The target was a high-potential iron-sulfur protein from Bacteriovoracales.

Target sequence: MDRRKFFMSGALGLASLVGARSVLANECKVGAEPAGKKVAKNKERLDYVVNAADAKSHAKYKAGSTCANCKFYKKAKEEGGYAPCPMLANKYVSNCGWCKSYAAAK

Starting nanobody, numbered sequentially along the chain: EVQLVESGGGLVQAGGSLRLSCAASGSISKIEAMGWYRQAPGKQRVVVASILSDGITDYSNSVKGRFTISRDNAKNTVYLQMNSLKPEDTAVYYCWLFDDTNIDYWGQGTQVTVSS

Co-folded model of the target and the binder:
């Protein structure tokens, strides 16, 4: 299969792309939580998930949307794949994450 | 260089209403979001309500149906209409603003106290 499994993620990413790198390169790898920072937890608010793969069934989710490309993600303060998000009280969110207030960065 | 000034806090009986206002001044870049946080005694600061530049609002579950956030873009002012207040709403309420340079700003807070 898996045309159906890839359809939700924008109809690309066939197995040949996986073969050029490890299987891990097809999915965002959630980094270790930064020490000494307050980190947002799954579902604490705004339907936040640490990995956007867990948002695929959400009615507002659109393929390719992660905190890494969200206008609210404070990329200049990123540490180990996490950065503050003001929508979650400036707690650190995973750059693999997503929430229902997602807005694409320009 | 941006200042946020809250007003409208105070003491109110349970079931009552308050309207908070927060005016932003200074050299403001494009505003992406404004909102309200609150911090109850002994607790962490949490989001109460937010309003995005496109007018989309969001509320914490504890205030949905009772609080309404609105914004006057010409005055760079956000409002929080708080109805049906409960003692659990007692907190310092902080205005918050996030701009398009990825910088956020905070007010100094205004006390809301709801007596039973």
């Amino acid at each position: 299969m898996d045309r159906r499994k890839f359809f939700m993620s924008g109809a690309l990413g066939l197995a040949s792309l996986v073969g050029a790198r490890s299987v891990l390169a097809n999915e965002c790898k959630v980094g270790a939580e930064p020490a000494g920072k307050k980190v947002a937890k799954n579902k604490e608010r705004l339907d936040y998930v640490v990995n956007a793969a867990d948002a695929k069934s959400h009615a507002k989710y659109k393929a390719g949307s992660t905190c890494a490309n969200c206008k609210f993600y404070k990329k200049a303060k990123e540490e180990g794949g996490y950065a503050p998000c003001p929508m979650l009280a400036n707690k650190y969110v995973s750059n693999c994450g997503w929430c229902k207030s997602y807005a694409a960065a320009k | 260089e941006v200042q946020l000034v809250e007003s409208g806090g105070g003491l109110v009986q349970a079931g009552g209403s308050l309207r908070l206002s927060c005016a932003a001044s200074g050299s403001i870049s494009k505003i992406e979001a404004m909102g309200w946080y609150r911090q109850a005694p002994g607790k962490q600061r949490v989001v109460v309500a937010s309003i995005l530049s496109d007018g989309i609002t969001d509320y914490s579950n504890s205030v949905k149906g009772r609080f309404t956030i609105s914004r006057d873009n010409a005055k760079n002012t956000v409002y929080l209409q708080m109805n049906s207040l409960k003692p659990e709403d007692t907190a310092v309420y902080y205005c918050w603003l996030f701009d398009d340079t990825n910088i956020d700003y905070w007010g100094q807070g205004t006390q809301v106290t709801v007596s039973s």

All structures and effects on binding were computed, not measured.

## Variant 1: E32D

Introducing E32D into the binder left its predicted affinity about the same. In CDR1, E32 lay against target K71 and formed a salt bridge with it. The shorter aspartate kept both interactions and also touched target F72, but the starting design remained the current lead.

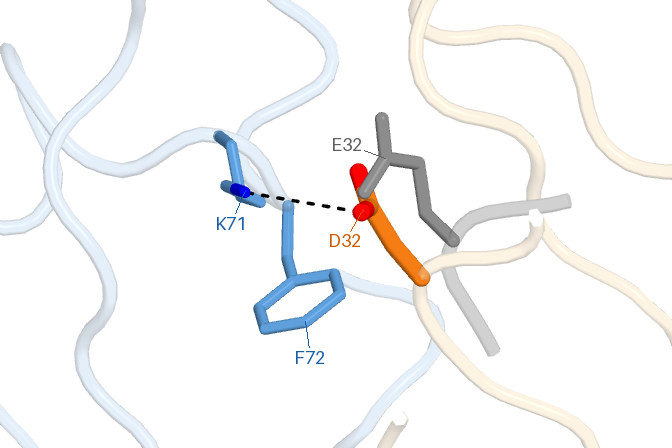
E32D beside target K71 and F72, with the old side chain gray, the new one orange and target residues blue. Dashes in these pictures mark polar contacts in a single prediction; the discussion ignores those that don't recur across predictions.

## Variant 2: N102E

Judged against the current lead, N102E made little difference to modelled binding. In CDR3, N102 rested on target K74. Glutamate kept that contact and added hydrogen bonds to the target backbone at K75 and A76, perhaps only repaying the cost of desolvating a charge. It was not kept.

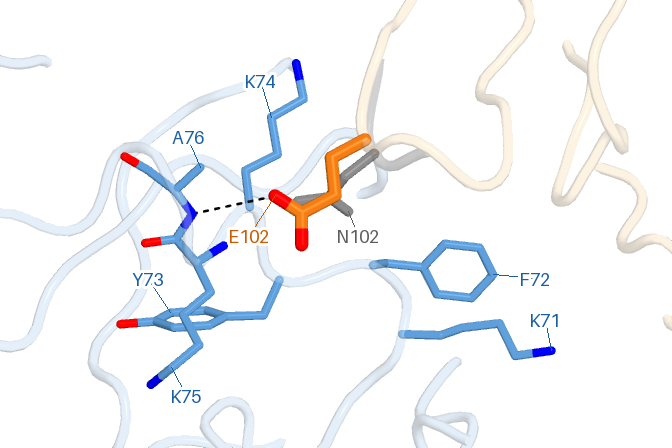
N102E beside the target loop from K71 to A76.

## Variant 3: I56F

I56F was expected to raise affinity. In CDR2, I56 had no lasting contact with the target, whereas phenylalanine reached target K100 and S101. The ring's new packing apparently outweighed the loss of a hydrogen bond from binder Y37 to the backbone of target A89, and this became the current lead.

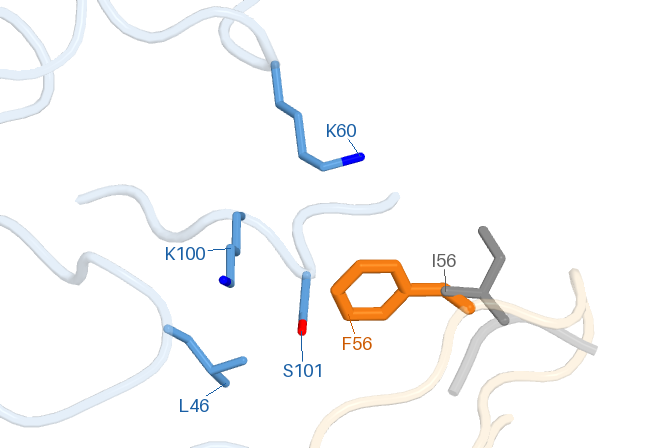
I56F with target L46, K60, K100 and S101.

## Variant 4: E32D

With F56 in place, the E32D variant's predicted grip was no tighter or looser than before. Either acid touched target K71 and F72 and paired with the lysine's charge, so the current lead kept E32.

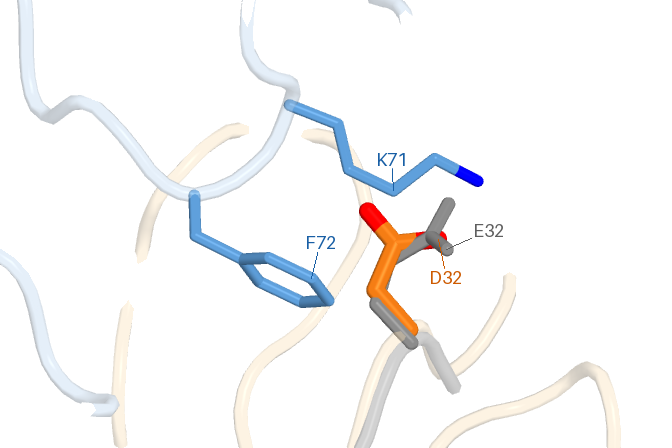
E32D with target K71 and F72.

## Variant 5: A33N

For A33N, the takeaway was that predicted binding deteriorated sharply. In CDR1, A33 only grazed target F72 and M87. The variant could not be placed reliably, leaving no new contacts to read, but a larger, polar amide probably fitted poorly beside those hydrophobic side chains. Alanine stayed.

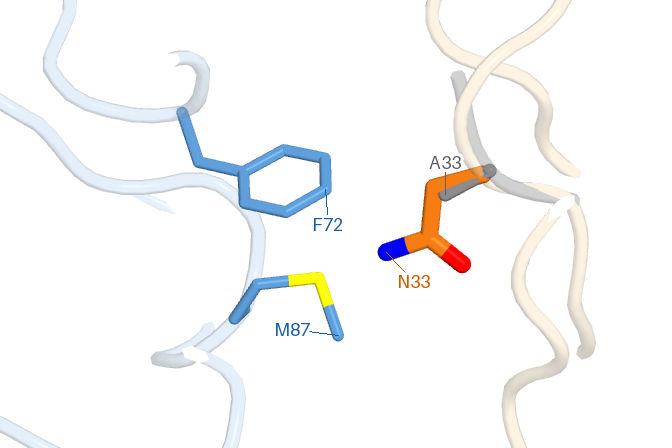
A33N laid onto the earlier design's pose, beside target F72 and M87.

## Variant 6: N102Q

Introducing N102Q increased predicted affinity. In the current lead, binder N102 touched target K74 and hydrogen-bonded to the backbone of target K71. Glutamine gave up the K74 contact but bonded to the target backbone at both K71 and Y73. It is longer than asparagine and, unlike glutamate, can donate hydrogen bonds, which may explain why it suited this loop. Q102 was carried forward.

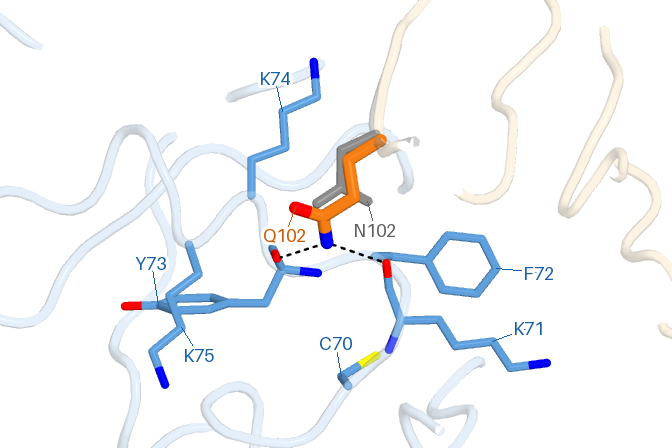
N102Q beside the target loop from C70 to K75.

## Variant 7: S29G/E32D

Against the current lead, S29G/E32D conferred no appreciable change in computed binding. Neither serine nor glycine at CDR1 position 29 engaged the target steadily, and D32 reproduced glutamate's contacts with target K71 and F72, including the salt bridge. Neither mutation was kept.

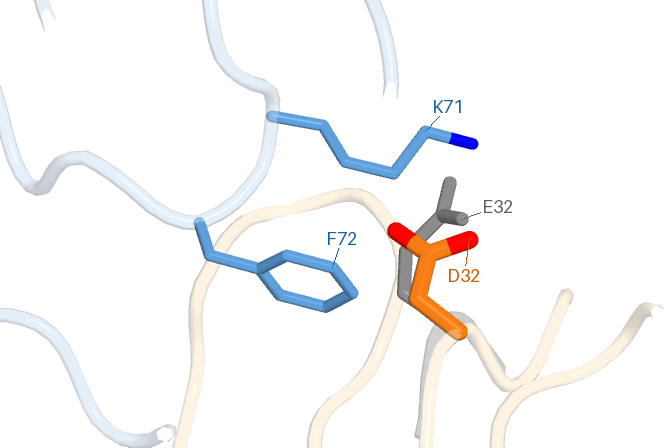
E32D near target K71 and F72.

## Variant 8: L52F

L52F was expected to lower affinity substantially. In CDR2, L52 nestled against target F72, M87 and S101. Phenylalanine lost F72, while binder Q44 came away from target K38 and binder F56 from target S101. The ring was probably too bulky for the site and shifted the binder, so leucine stayed.

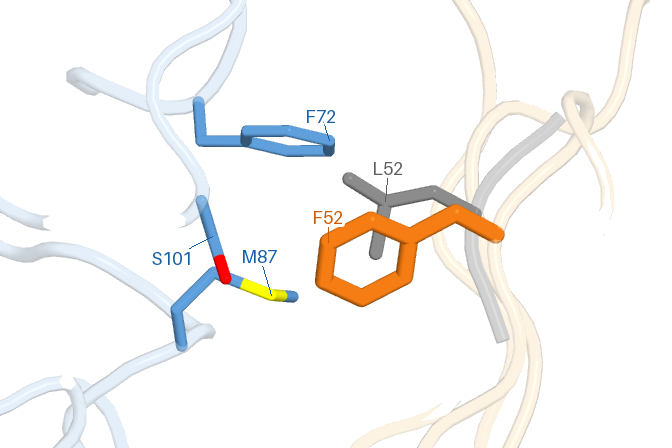
L52F with target F72, M87 and S101.

## Variant 9: F56L/F98N

The F56L/F98N variant's predicted grip was far looser than before. Binder F56 had covered target K100 and S101, and F98 in CDR3 had sat against target F72, K74 and P86. No dependable binding mode emerged. Removing both rings plausibly cost too much packing, though their shares could not be separated. The pair was dropped.

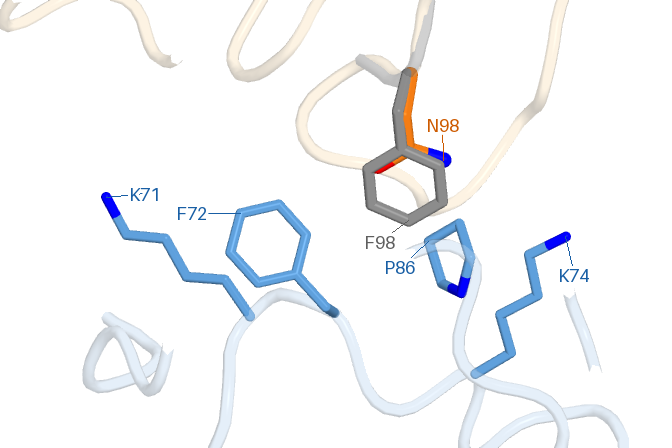
F98N laid onto the earlier design's pose, with target K71, F72, K74 and P86.

## Variant 10: D58I/F98L

With D58I/F98L, computed binding deteriorated severely. In CDR2, D58 had formed a salt bridge with target R45 and touched target L46. Isoleucine could not supply that charge, and leucine lacked the flat face that F98 offered to target F72, K74 and P86. The variant's placement was uncertain, and either mutation, or both, could have been responsible. Neither was kept.

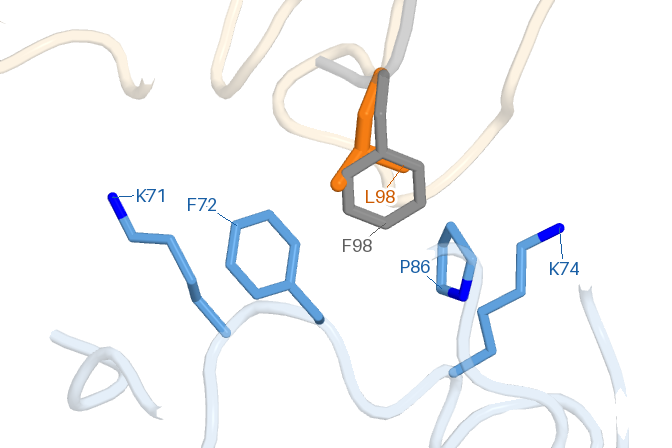
F98L with target K71, F72, K74 and P86.

## Variant 11: E32D

Introducing E32D alone into the Q102-bearing lead left predicted affinity essentially unchanged. The salt bridge to target K71 survived, although position 32 lost target F72 and binder Q44 lost target K38. Binder K30 also no longer sat near the like charge of target K71, a possible compensation. E32 stayed.

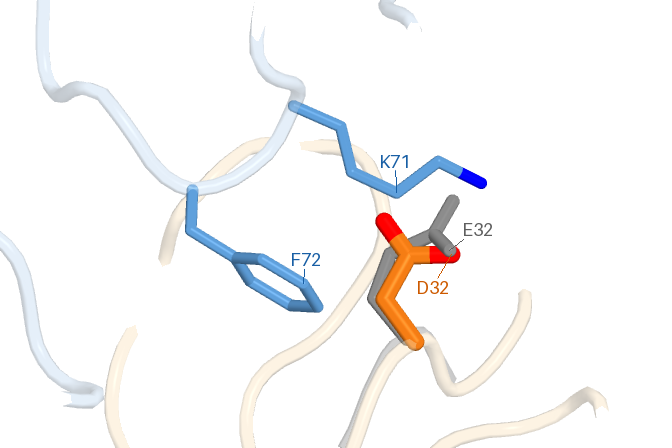
E32D alongside target K71 and F72.

## Variant 12: F56R/T57I

Judged against the current lead, F56R/T57I improved modelled binding. Where F56 had rested on target K100 and S101, arginine kept the S101 contact and hydrogen-bonded to the target backbone at K100 and Y102. Its long side chain ends in donors well suited to backbone carbonyls. Binder position 57 made no steady contact before or after, but neither mutation was tested alone, so the gain belonged to the pair. Both were carried forward.

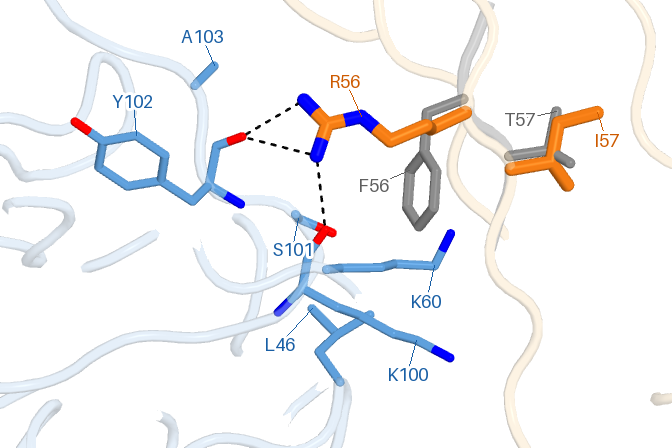
F56R/T57I with target L46, K60 and K100 through A103.

## Variant 13: E32D

On this new lead, E32D was expected to leave affinity intact. Both acids touched target K71 and F72 and made the salt bridge, again suggesting that chain length mattered little here. The current lead did not change.

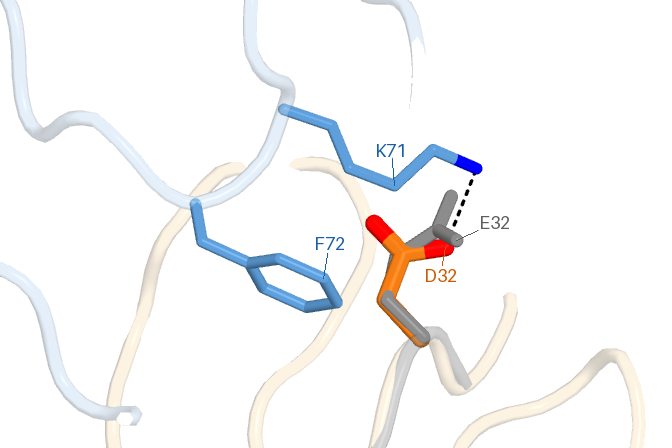
E32D next to target K71 and F72.

## Variant 14: L52I

The L52I variant's modelled grip was about as tight as before. Isoleucine preserved leucine's contacts with target F72, M87 and S101, although binder E32 slipped off F72. Taken with L52F, this suggested a site more sensitive to bulk than to branching. L52 was retained.

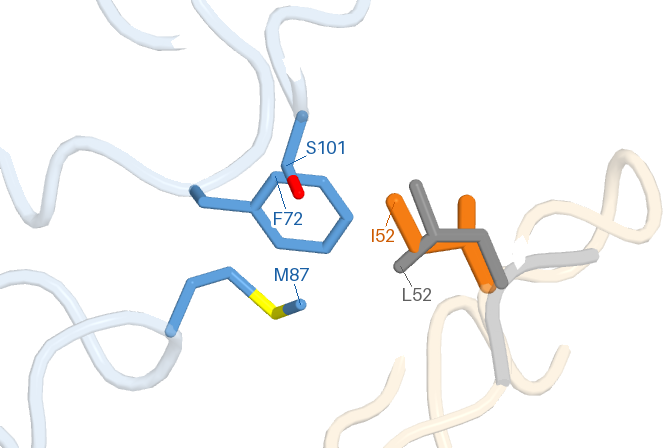
L52I with target F72, M87 and S101.

## Variant 15: D104Q

The takeaway for D104Q was that predicted binding improved. In CDR3, D104 had a salt bridge to target K74 and a hydrogen bond to target N90; glutamine hydrogen-bonded to both. Elsewhere, binder V47 gained contact with target L88, binder S50 met target M87, and binder Q102 bonded to the backbone of target K75. The longer, neutral amide may have let the whole interface settle more closely, repaying the lost salt bridge. This became the current lead.

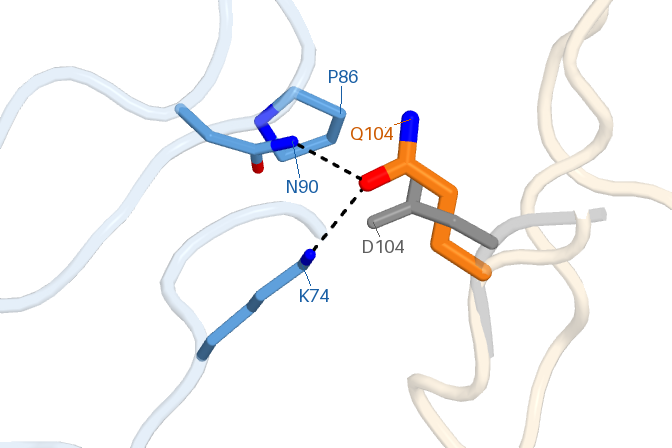
D104Q with target K74, P86 and N90.

## Variant 16: E32K/D58Q

Introducing E32K/D58Q greatly decreased predicted affinity. The pair removed the acids that had partnered target K71 and R45, and put a positive charge where the binder had faced K71. Electrostatics offered a likely explanation, but there was no trustworthy model of the complex and no way to apportion the loss. Both acids stayed.

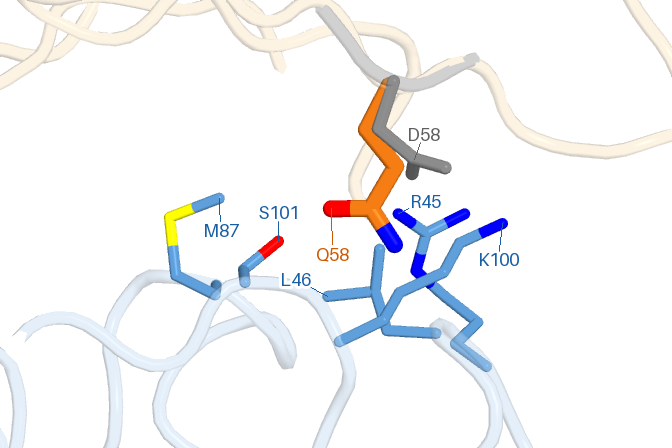
D58Q laid onto the earlier design's pose, with target R45, L46 and K100.

## Variant 17: A33L

Relative to the current lead, A33L diminished computed binding. Alanine touched target F72; leucine also reached target P86 and M87, but binder E32 lost target F72 and binder V47 lost target L88. As with asparagine, there seemed to be too little room for a larger side chain, and the mutation was dropped.

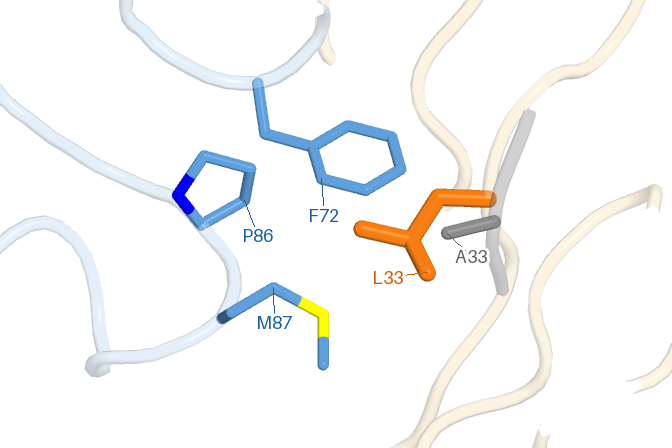
A33L with target F72, P86 and M87.

## Variant 18: F98Y

F98Y was expected to leave affinity much as it was. Tyrosine kept the ring's contacts with target F72, K74 and P86, and also touched target K71 and hydrogen-bonded to its backbone, while binder E32 lost F72. The contacts did not clearly explain why the extra bond brought no gain. F98 stayed.

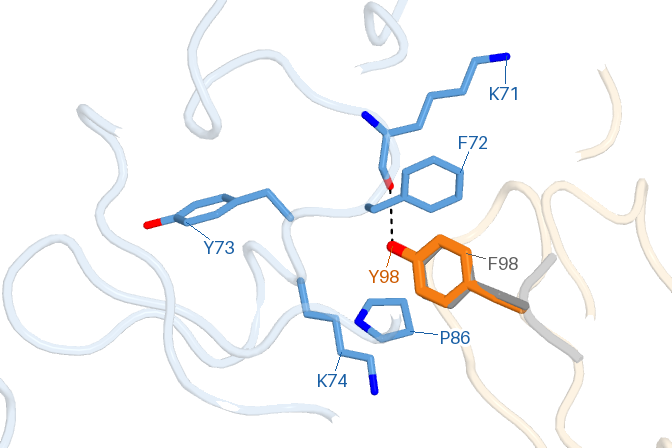
F98Y with target K71 through K74 and P86.

## Variant 19: D58L

The D58L variant's predicted grip was looser than before. Leucine still touched target L46 and added target K100 and S101, but the salt bridge to target R45 was gone. Binder V47 also lost R45, and binder E32 lost target F72. Extra packing apparently could not replace the charge pair, so D58 stayed.

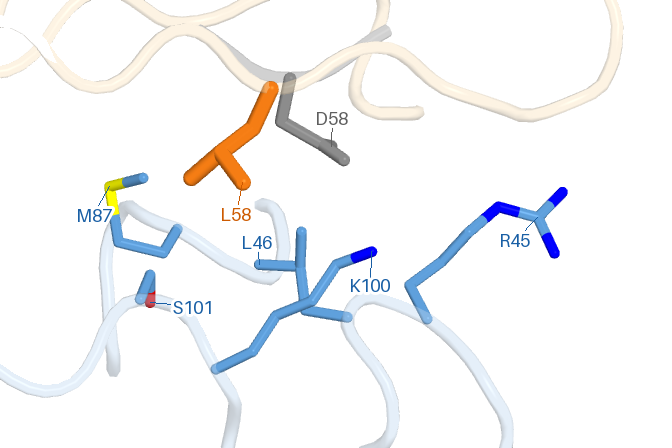
D58L with target R45, L46, K100 and S101.

## What this target wants

The best design carried I56R/T57I/N102Q/D104Q. It was predicted to bind far better than the starting nanobody, and its interface was modelled with confidence.

Final sequence: EVQLVESGGGLVQAGGSLRLSCAASGSISKIEAMGWYRQAPGKQRVVVASILSDGRIDYSNSVKGRFTISRDNAKNTVYLQMNSLKPEDTAVYYCWLFDDTQIQYWGQGTQVTVSS

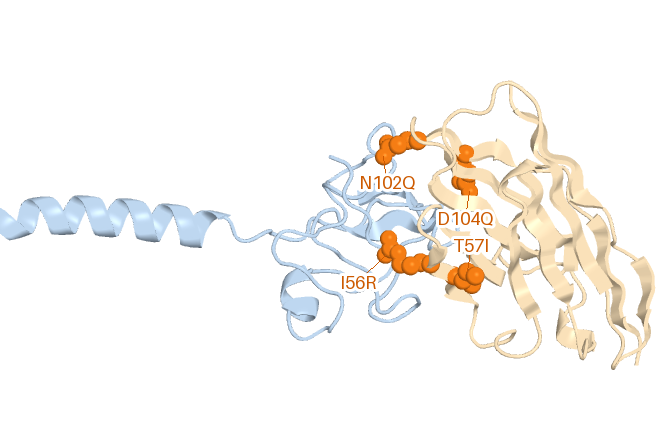
The final complex, with the target pale blue, the binder pale orange and the side chains of I56R/T57I/N102Q/D104Q as orange spheres.

The predictions favored a close hydrophobic fit around target F72, P86 and M87: a small alanine at binder position 33, leucine or isoleucine at 52, and phenylalanine or tyrosine at 98. Binder S50, W96 and the framework residues Y37, Q44 and V47 also made contact, but were never varied.

Around that patch, they favored acids facing target K71 and R45, with either glutamate or aspartate at binder position 32 and aspartate at 58. They also favored long hydrogen-bond donors: binder R56, tested only with I57, against the target backbone at K100 and Y102; Q102 along the target backbone at K71, Y73 and K75; and Q104 between target K74 and N90.

The changes to avoid were enlarging binder A33, placing phenylalanine at 52, and trading the charge at 58 for packing. Removing the ring at 98 or reversing the charge at 32 also looked risky, though both were seen only in double mutants. Nor did every target lysine call for an acid: beside K74, the predictions preferred neutral glutamines.